User: The target is an acetyltransferase from Catenibacterium: MNDTKSDMISGELYQPFSKELYNDRLYCKSLCHELNNLSPLKRDDINLILDKLLNEWNEAFIEQPFHCTYGYNISLGKNFYSKDNLFIDDSGIVSISDNVTIGYNVTILTSVTPTSSQDRAKGLESTLPVRIYEGVCIGSNTVIYPGVKINRESIIELGSVVKDDIPPFVIAGGNPCRVISAIDDKDLMRK

The starting design is a 64-residue minibinder: LKERIFELEKQLILLVLQGKQDSEEFKEIEKEYFRLIDEAGDDPYAEGSEEEMEAFKRAYRAAQ

Where do they meet?

Reply: The binder's three helices cover loops and strands toward the target's C-terminus. A nonpolar patch of Pro167, Pro168 and Phe169 is bordered by polar residues, including Lys149, Asn151, Arg152 and Glu153. Here, residues numbered above 64 are the target's, and the rest are the binder's. All structures and effects on binding are computed from a model's view of the interface, not measured. Each mutant is built on and compared with the baseline, the best design so far.

User: Binder Phe34, in helix 2, rests against Asp165, Ile166 and Pro167. What does p.Phe34Asn do?

Reply: The modelled interaction gets much stronger, and this mutant becomes the baseline. Asn34 touches Lys149 and hydrogen-bonds to Asn151. Binder Leu12 and Phe26 reach the target's prolines, though Pro44 and Tyr45 give up some contacts. A small amide probably suits this polar edge and lets the helices settle closer.

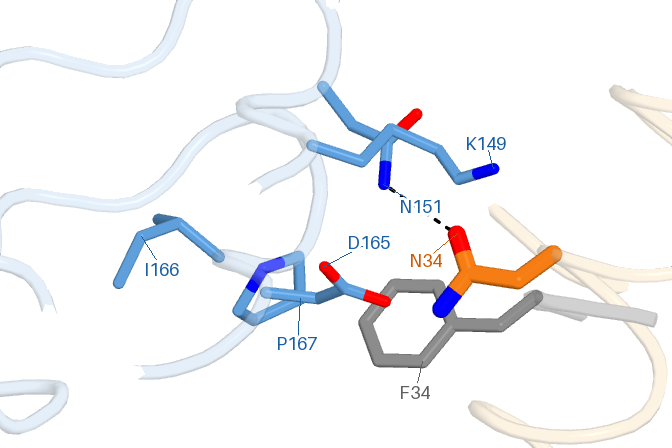
p.Phe34Asn, with the old side chain gray, the new one orange, and target Lys149, Asn151, Asp165, Ile166 and Pro167 blue. The close-ups each come from a single predicted structure, whose polar contacts are dashed; some don't hold up in repeat predictions, and the text doesn't count them.

User: Glu50, in helix 3, has no consistent partner on the target. What about p.Glu50Val?

Reply: Predicted binding is greatly improved, so Val50 is carried forward. It lies against Glu153 and Phe169, while binder Lys57 and Arg61 gain hydrogen bonds to the Ile183 backbone. The likely benefit is covering Phe169 while removing a negative charge near Glu153.

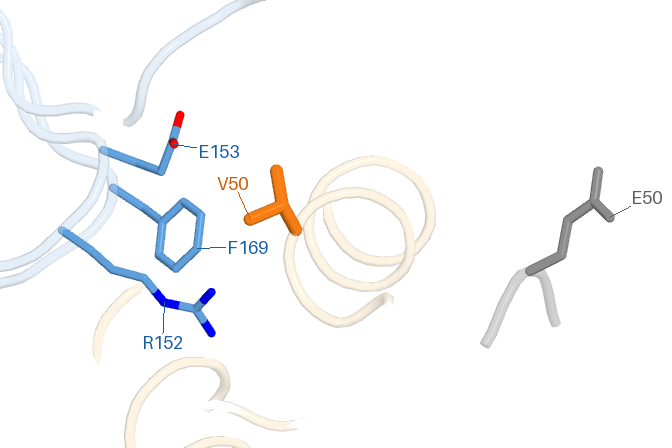
p.Glu50Val near target Arg152, Glu153 and Phe169, with the old binder laid onto the new pose.

User: Glu54 sits near the similarly charged Asp185. How does p.Glu54Met fare?

Reply: Predicted binding is essentially unchanged, and the baseline stays. Met54 meets Phe169 and Ile183, and binder Ile13 reaches Ala182, but Arg61 lets go of Ile183 and Asp184. The gains and losses may cancel.

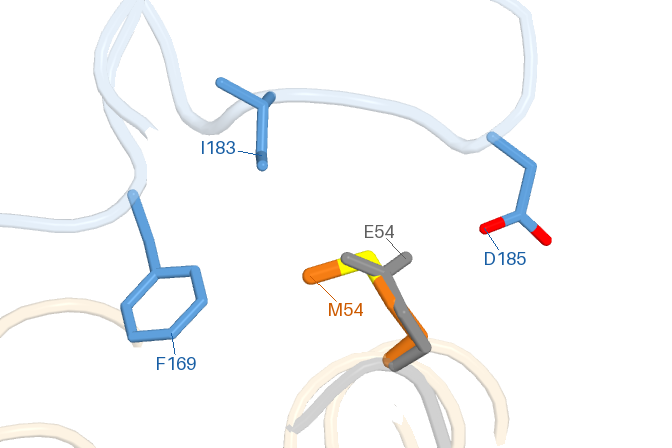
p.Glu54Met beside target Phe169, Ile183 and Asp185.

User: Arg61 hydrogen-bonds to the Ile183 backbone and touches Asp184. What happens with p.Arg61Ile?

Reply: By the model, this mutant is about as likely to bind, and Arg61 is kept. Ile61 makes no lasting contact with the target, which suggests that the arginine's interactions near the end of helix 3 contribute little.

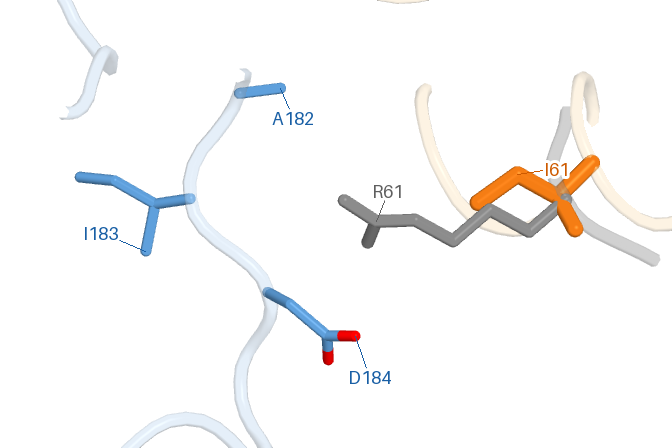
p.Arg61Ile beside target Ala182, Ile183 and Asp184.

User: In the baseline, Asn34 hydrogen-bonds to Asn151 and, through its backbone, to Lys149. What does p.Asn34Phe do?

Reply: It makes the modelled interaction much weaker, so Asn34 stays. The ring returns to Asp165, Ile166 and Pro167 without those hydrogen bonds, and binder Leu12 and Glu30 lose touch with the prolines. Its bulk seems to hold neighboring residues off the target.

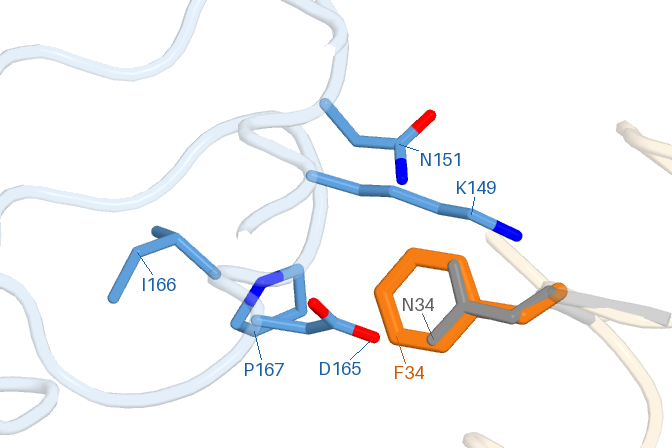
p.Asn34Phe among target Lys149, Asn151, Asp165, Ile166 and Pro167.

User: Phe26 touches Pro167, Tyr33 lies against Asn151 and Pro168, and Asn34 bonds to Lys149 and Asn151. What about p.Phe26Tyr, p.Tyr33Ala and p.Asn34Glu together?

Reply: This mutant is far less likely to bind, by the model, and is set aside. It cannot be placed reliably on the target, so its contacts are unknown. Alanine removes a ring that covers Pro168, and glutamate may be repelled by Asp165, but no single substitution can be blamed.

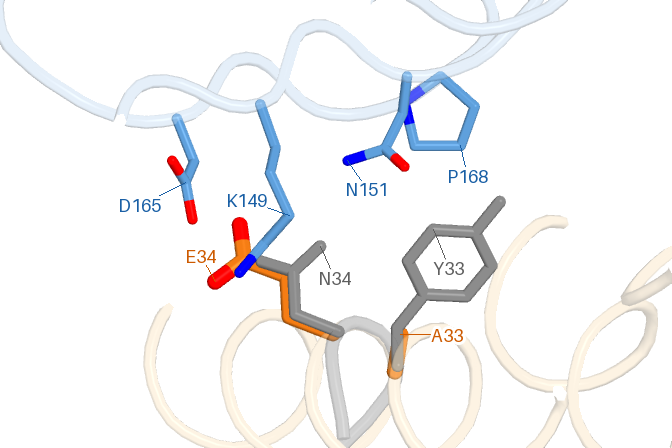
p.Asn34Glu and p.Tyr33Ala with target Lys149, Asn151, Asp165 and Pro168.

User: Ser49 hydrogen-bonds to Arg152, Val50 touches Glu153 and Phe169, and Asn34 holds Lys149 and Asn151. What comes of combining p.Asn34Phe, p.Ser49Trp and p.Val50Tyr?

Reply: Predicted binding is sharply reduced, leaving the baseline as it is. No trustworthy arrangement of the complex emerges. Phe34 is already costly alone and could account for the drop, so this says little about the other two rings.

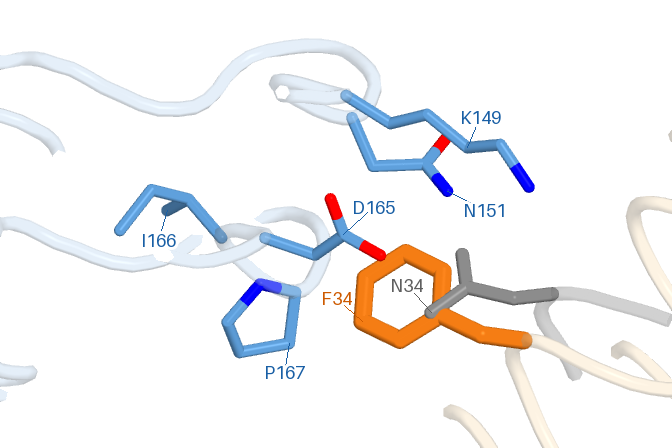
p.Asn34Phe in the combined mutant, with target Lys149, Asn151, Asp165, Ile166 and Pro167.

User: Tyr45, in a binder loop, leans on Glu134 and Arg152. Ser49 bonds to Arg152, and Arg61 contacts Ile183 and Asp184. How about p.Tyr45Asn, p.Ser49Gln and p.Arg61Asn?

Reply: The modelled interaction gets far weaker, and none is kept. Gln49 still hydrogen-bonds to Arg152, but neither new asparagine finds a stable partner, and binder Glu30 leaves Pro167. Since isoleucine is tolerated at 61, losing the Tyr45 ring is a plausible cause, though it is not tested alone.

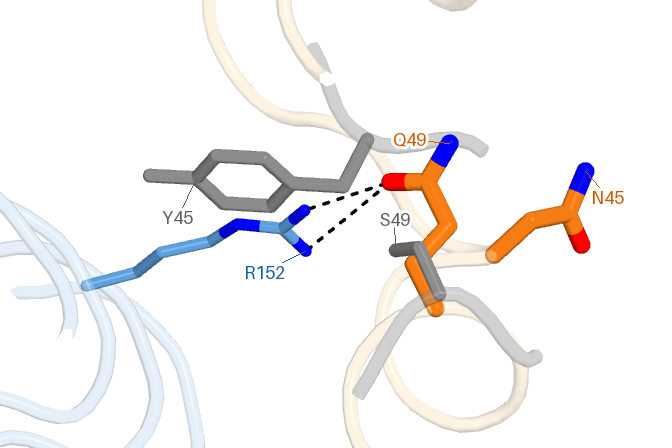
p.Tyr45Asn and p.Ser49Gln near target Arg152, with the old binder laid onto the new pose.

User: Glu9, in helix 1, forms a salt bridge with Arg152 and touches Pro168 and Phe169. What does p.Glu9Gln do?

Reply: Predicted binding falls steeply, so Glu9 stays. The mutant's position on the target is uncertain. Glutamine is nearly the same size as glutamate but uncharged, which points to the charge pairing with Arg152 as an anchor.

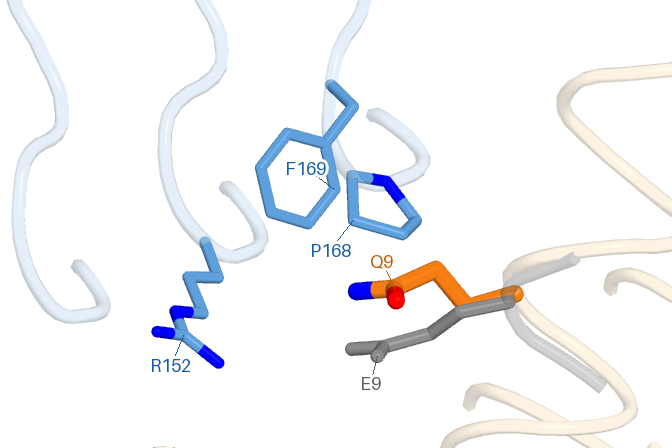
p.Glu9Gln beside target Arg152, Pro168 and Phe169.

User: Ile37, in helix 2, sits against Tyr133. And p.Ile37Trp?

Reply: By the model, binding becomes much less likely, and the baseline holds. There is no dependable structure to read contacts from, but tryptophan may simply be too large for the space beside Tyr133.

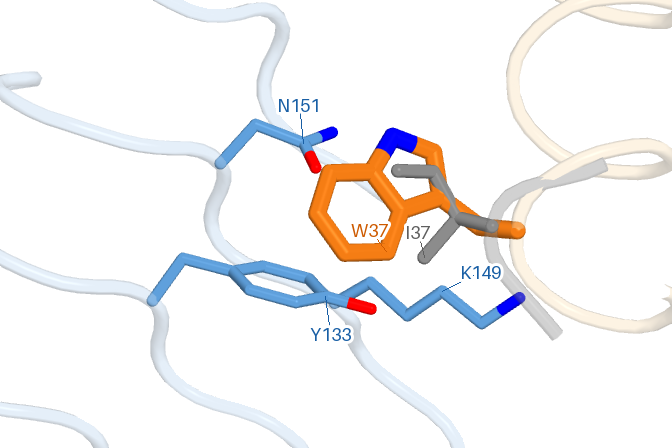
p.Ile37Trp with target Tyr133, Lys149 and Asn151.

User: Val50 contacts Glu153 and Phe169. What does p.Val50Tyr do by itself?

Reply: It leaves predicted binding about the same, and Val50 remains. Tyr50 touches the same target residues, and binder Arg61 gains a salt bridge with Asp184. This position apparently accepts uncharged side chains of quite different sizes, so Tyr50 is an unlikely culprit in the earlier combination.

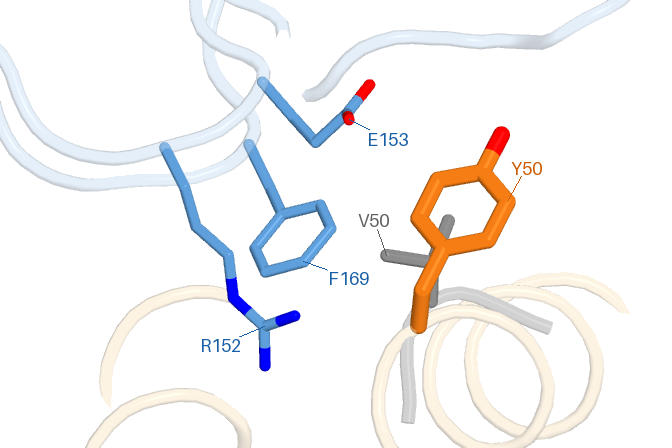
p.Val50Tyr beside target Arg152, Glu153 and Phe169.

User: Tyr45 touches Glu134 and Arg152, Ser49 bonds to Arg152, and Arg61 meets Ile183 and Asp184. What follows from p.Tyr45Glu, p.Ser49Glu and p.Arg61Asn?

Reply: A large reduction in predicted binding follows, and the mutant is dropped. The model finds no convincing placement for it. Although Arg152 is positive, Glu134 and Glu153 lie close by and may repel the added glutamates. The Tyr45 ring is also lost again, and these effects cannot be separated.

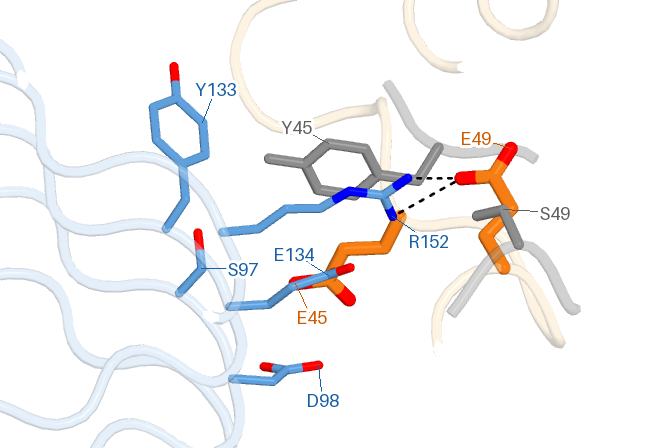
p.Tyr45Glu and p.Ser49Glu with target Ser97, Asp98, Tyr133, Glu134 and Arg152.

User: Lys57, in helix 3, hydrogen-bonds to the Ile183 backbone. How does p.Lys57Pro fare?

Reply: The modelled interaction weakens greatly, so proline is not adopted. Pro57 has no regular target contact, and the binder shifts. Ile13 reaches Leu188, but Tyr45 parts from Glu134, Ser49 from Arg152 and Val50 from Glu153. Proline lacks the backbone amide hydrogen that a helix relies on, so it probably distorts helix 3.

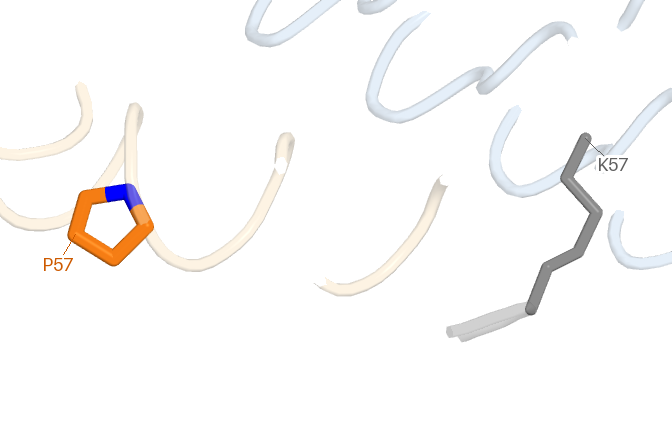
p.Lys57Pro, with the old binder laid onto the new pose and no target residue close enough to draw.

User: Ile13 touches Phe169, Glu54 lies near Asp185, and Lys57 bonds to Ile183. What about p.Ile13Val, p.Glu54Met and p.Lys57Met?

Reply: Predicted binding is improved, and all three enter the baseline. Val13 still touches Phe169, Met54 spreads across Ile183, Asp184, Asp185 and Leu188, and Met57 rests on Ile183. Binder Val16, Arg58 and Arg61 add contacts, while Glu9 loses Phe169 and Glu30 loses Pro167. A less charged face on helix 3 may fit this stretch better. Met54 alone makes no clear difference, so the gain seems to need one or both of its companions.

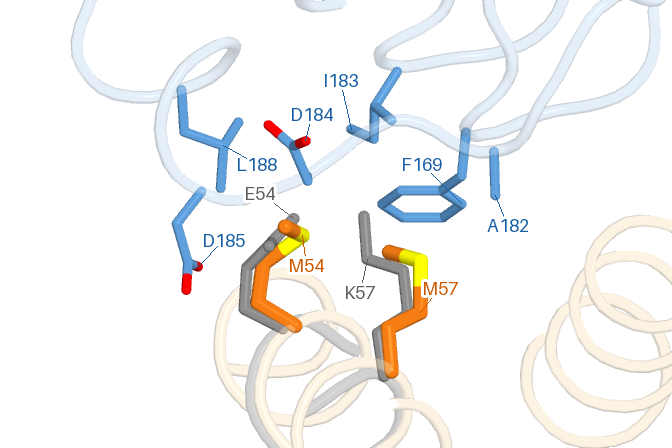
p.Glu54Met and p.Lys57Met with target Phe169, Ala182, Ile183, Asp184, Asp185 and Leu188.

User: Asn34 now hydrogen-bonds to Asp165 as well as Lys149 and Asn151. What does p.Asn34Phe do on this baseline?

Reply: The mutant is less likely to bind, by the model, though the penalty is smaller than before. Asn34 stays. Phe34 touches the same target residues but makes no hydrogen bonds to them, suggesting that contact alone is not enough at this polar spot.

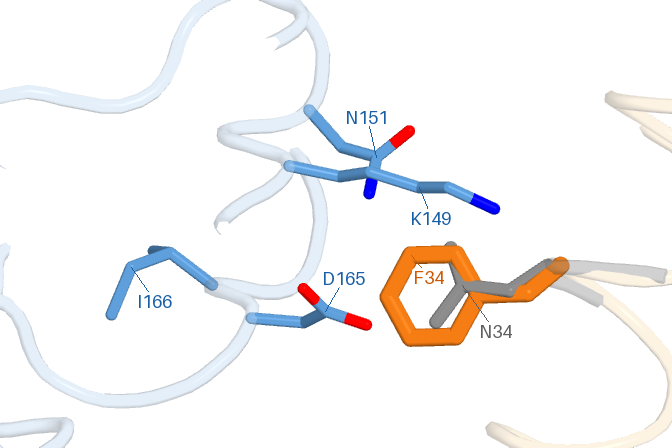
p.Asn34Phe beside target Lys149, Asn151, Asp165 and Ile166.

User: Arg61 now bonds to the backbones of Ala182 and Ile183 and touches Asp184. What about p.Arg61Lys?

Reply: The modelled interaction is about as strong, and the baseline stands. Lys61 forms a salt bridge with Asp184. Binder Glu9 and Met54 pick up Phe169, while helix 3 loses contacts with Ile183, Asp185 and Leu188. Position 61 again looks tolerant.

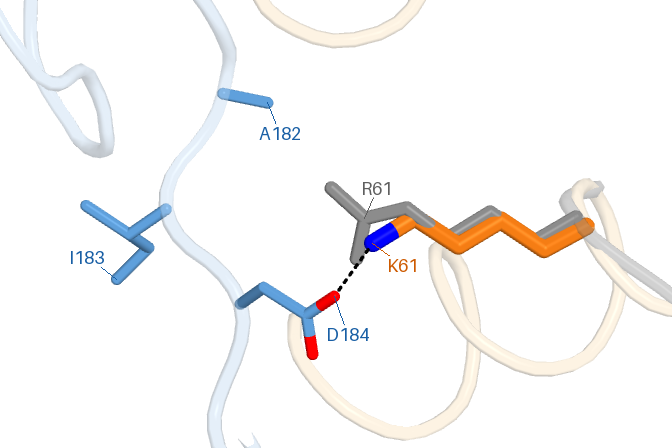
p.Arg61Lys beside target Ala182, Ile183 and Asp184.

User: Ile37 still rests against Tyr133. What happens with p.Ile37Thr?

Reply: Predicted binding hardly moves, so Ile37 is retained. Thr37 trades the Tyr133 contact for a hydrogen bond to Lys149. Taken with the tryptophan result, this suggests that size matters more here than polarity.

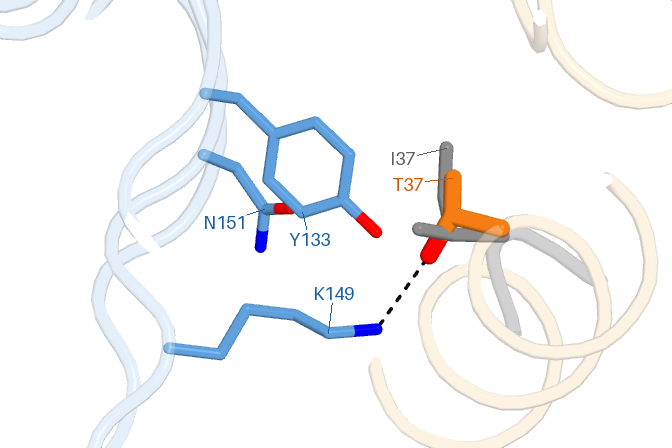
p.Ile37Thr with target Tyr133, Lys149 and Asn151.

User: Which design comes out best overall?

Reply: The best carries p.Ile13Val, p.Phe34Asn, p.Glu50Val, p.Glu54Met and p.Lys57Met. Its interface is predicted with confidence, and its modelled interaction is far stronger than the starting design's.

Its sequence is: LKERIFELEKQLVLLVLQGKQDSEEFKEIEKEYNRLIDEAGDDPYAEGSVEEMMAFMRAYRAAQ

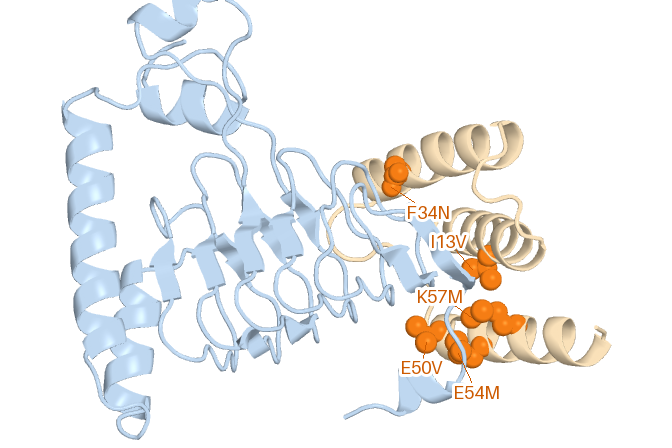
The whole final complex, with the target pale blue, the binder pale orange and side chains that differ from the start as orange spheres.

User: What does this target want from a binder?

Reply: The predictions favor a negative charge at binder position 9 to pair with target Arg152, a small hydrogen-bonding side chain such as asparagine at 34, and an uncharged one such as valine or tyrosine at 50, against Phe169. Single substitutions support each of these.

Evidence from combinations is less direct. It favors keeping the rings of Tyr33 and Tyr45 against Pro168 and Arg152, and pairing methionines at 54 and 57, along Ile183, with valine at 13. Position 37 accepts isoleucine or threonine, and 61 accepts arginine, lysine or isoleucine.

The predictions argue against neutralizing Glu9, placing phenylalanine at 34 or tryptophan at 37, putting glutamate at 50 near the target's Glu153, and interrupting helix 3 with proline.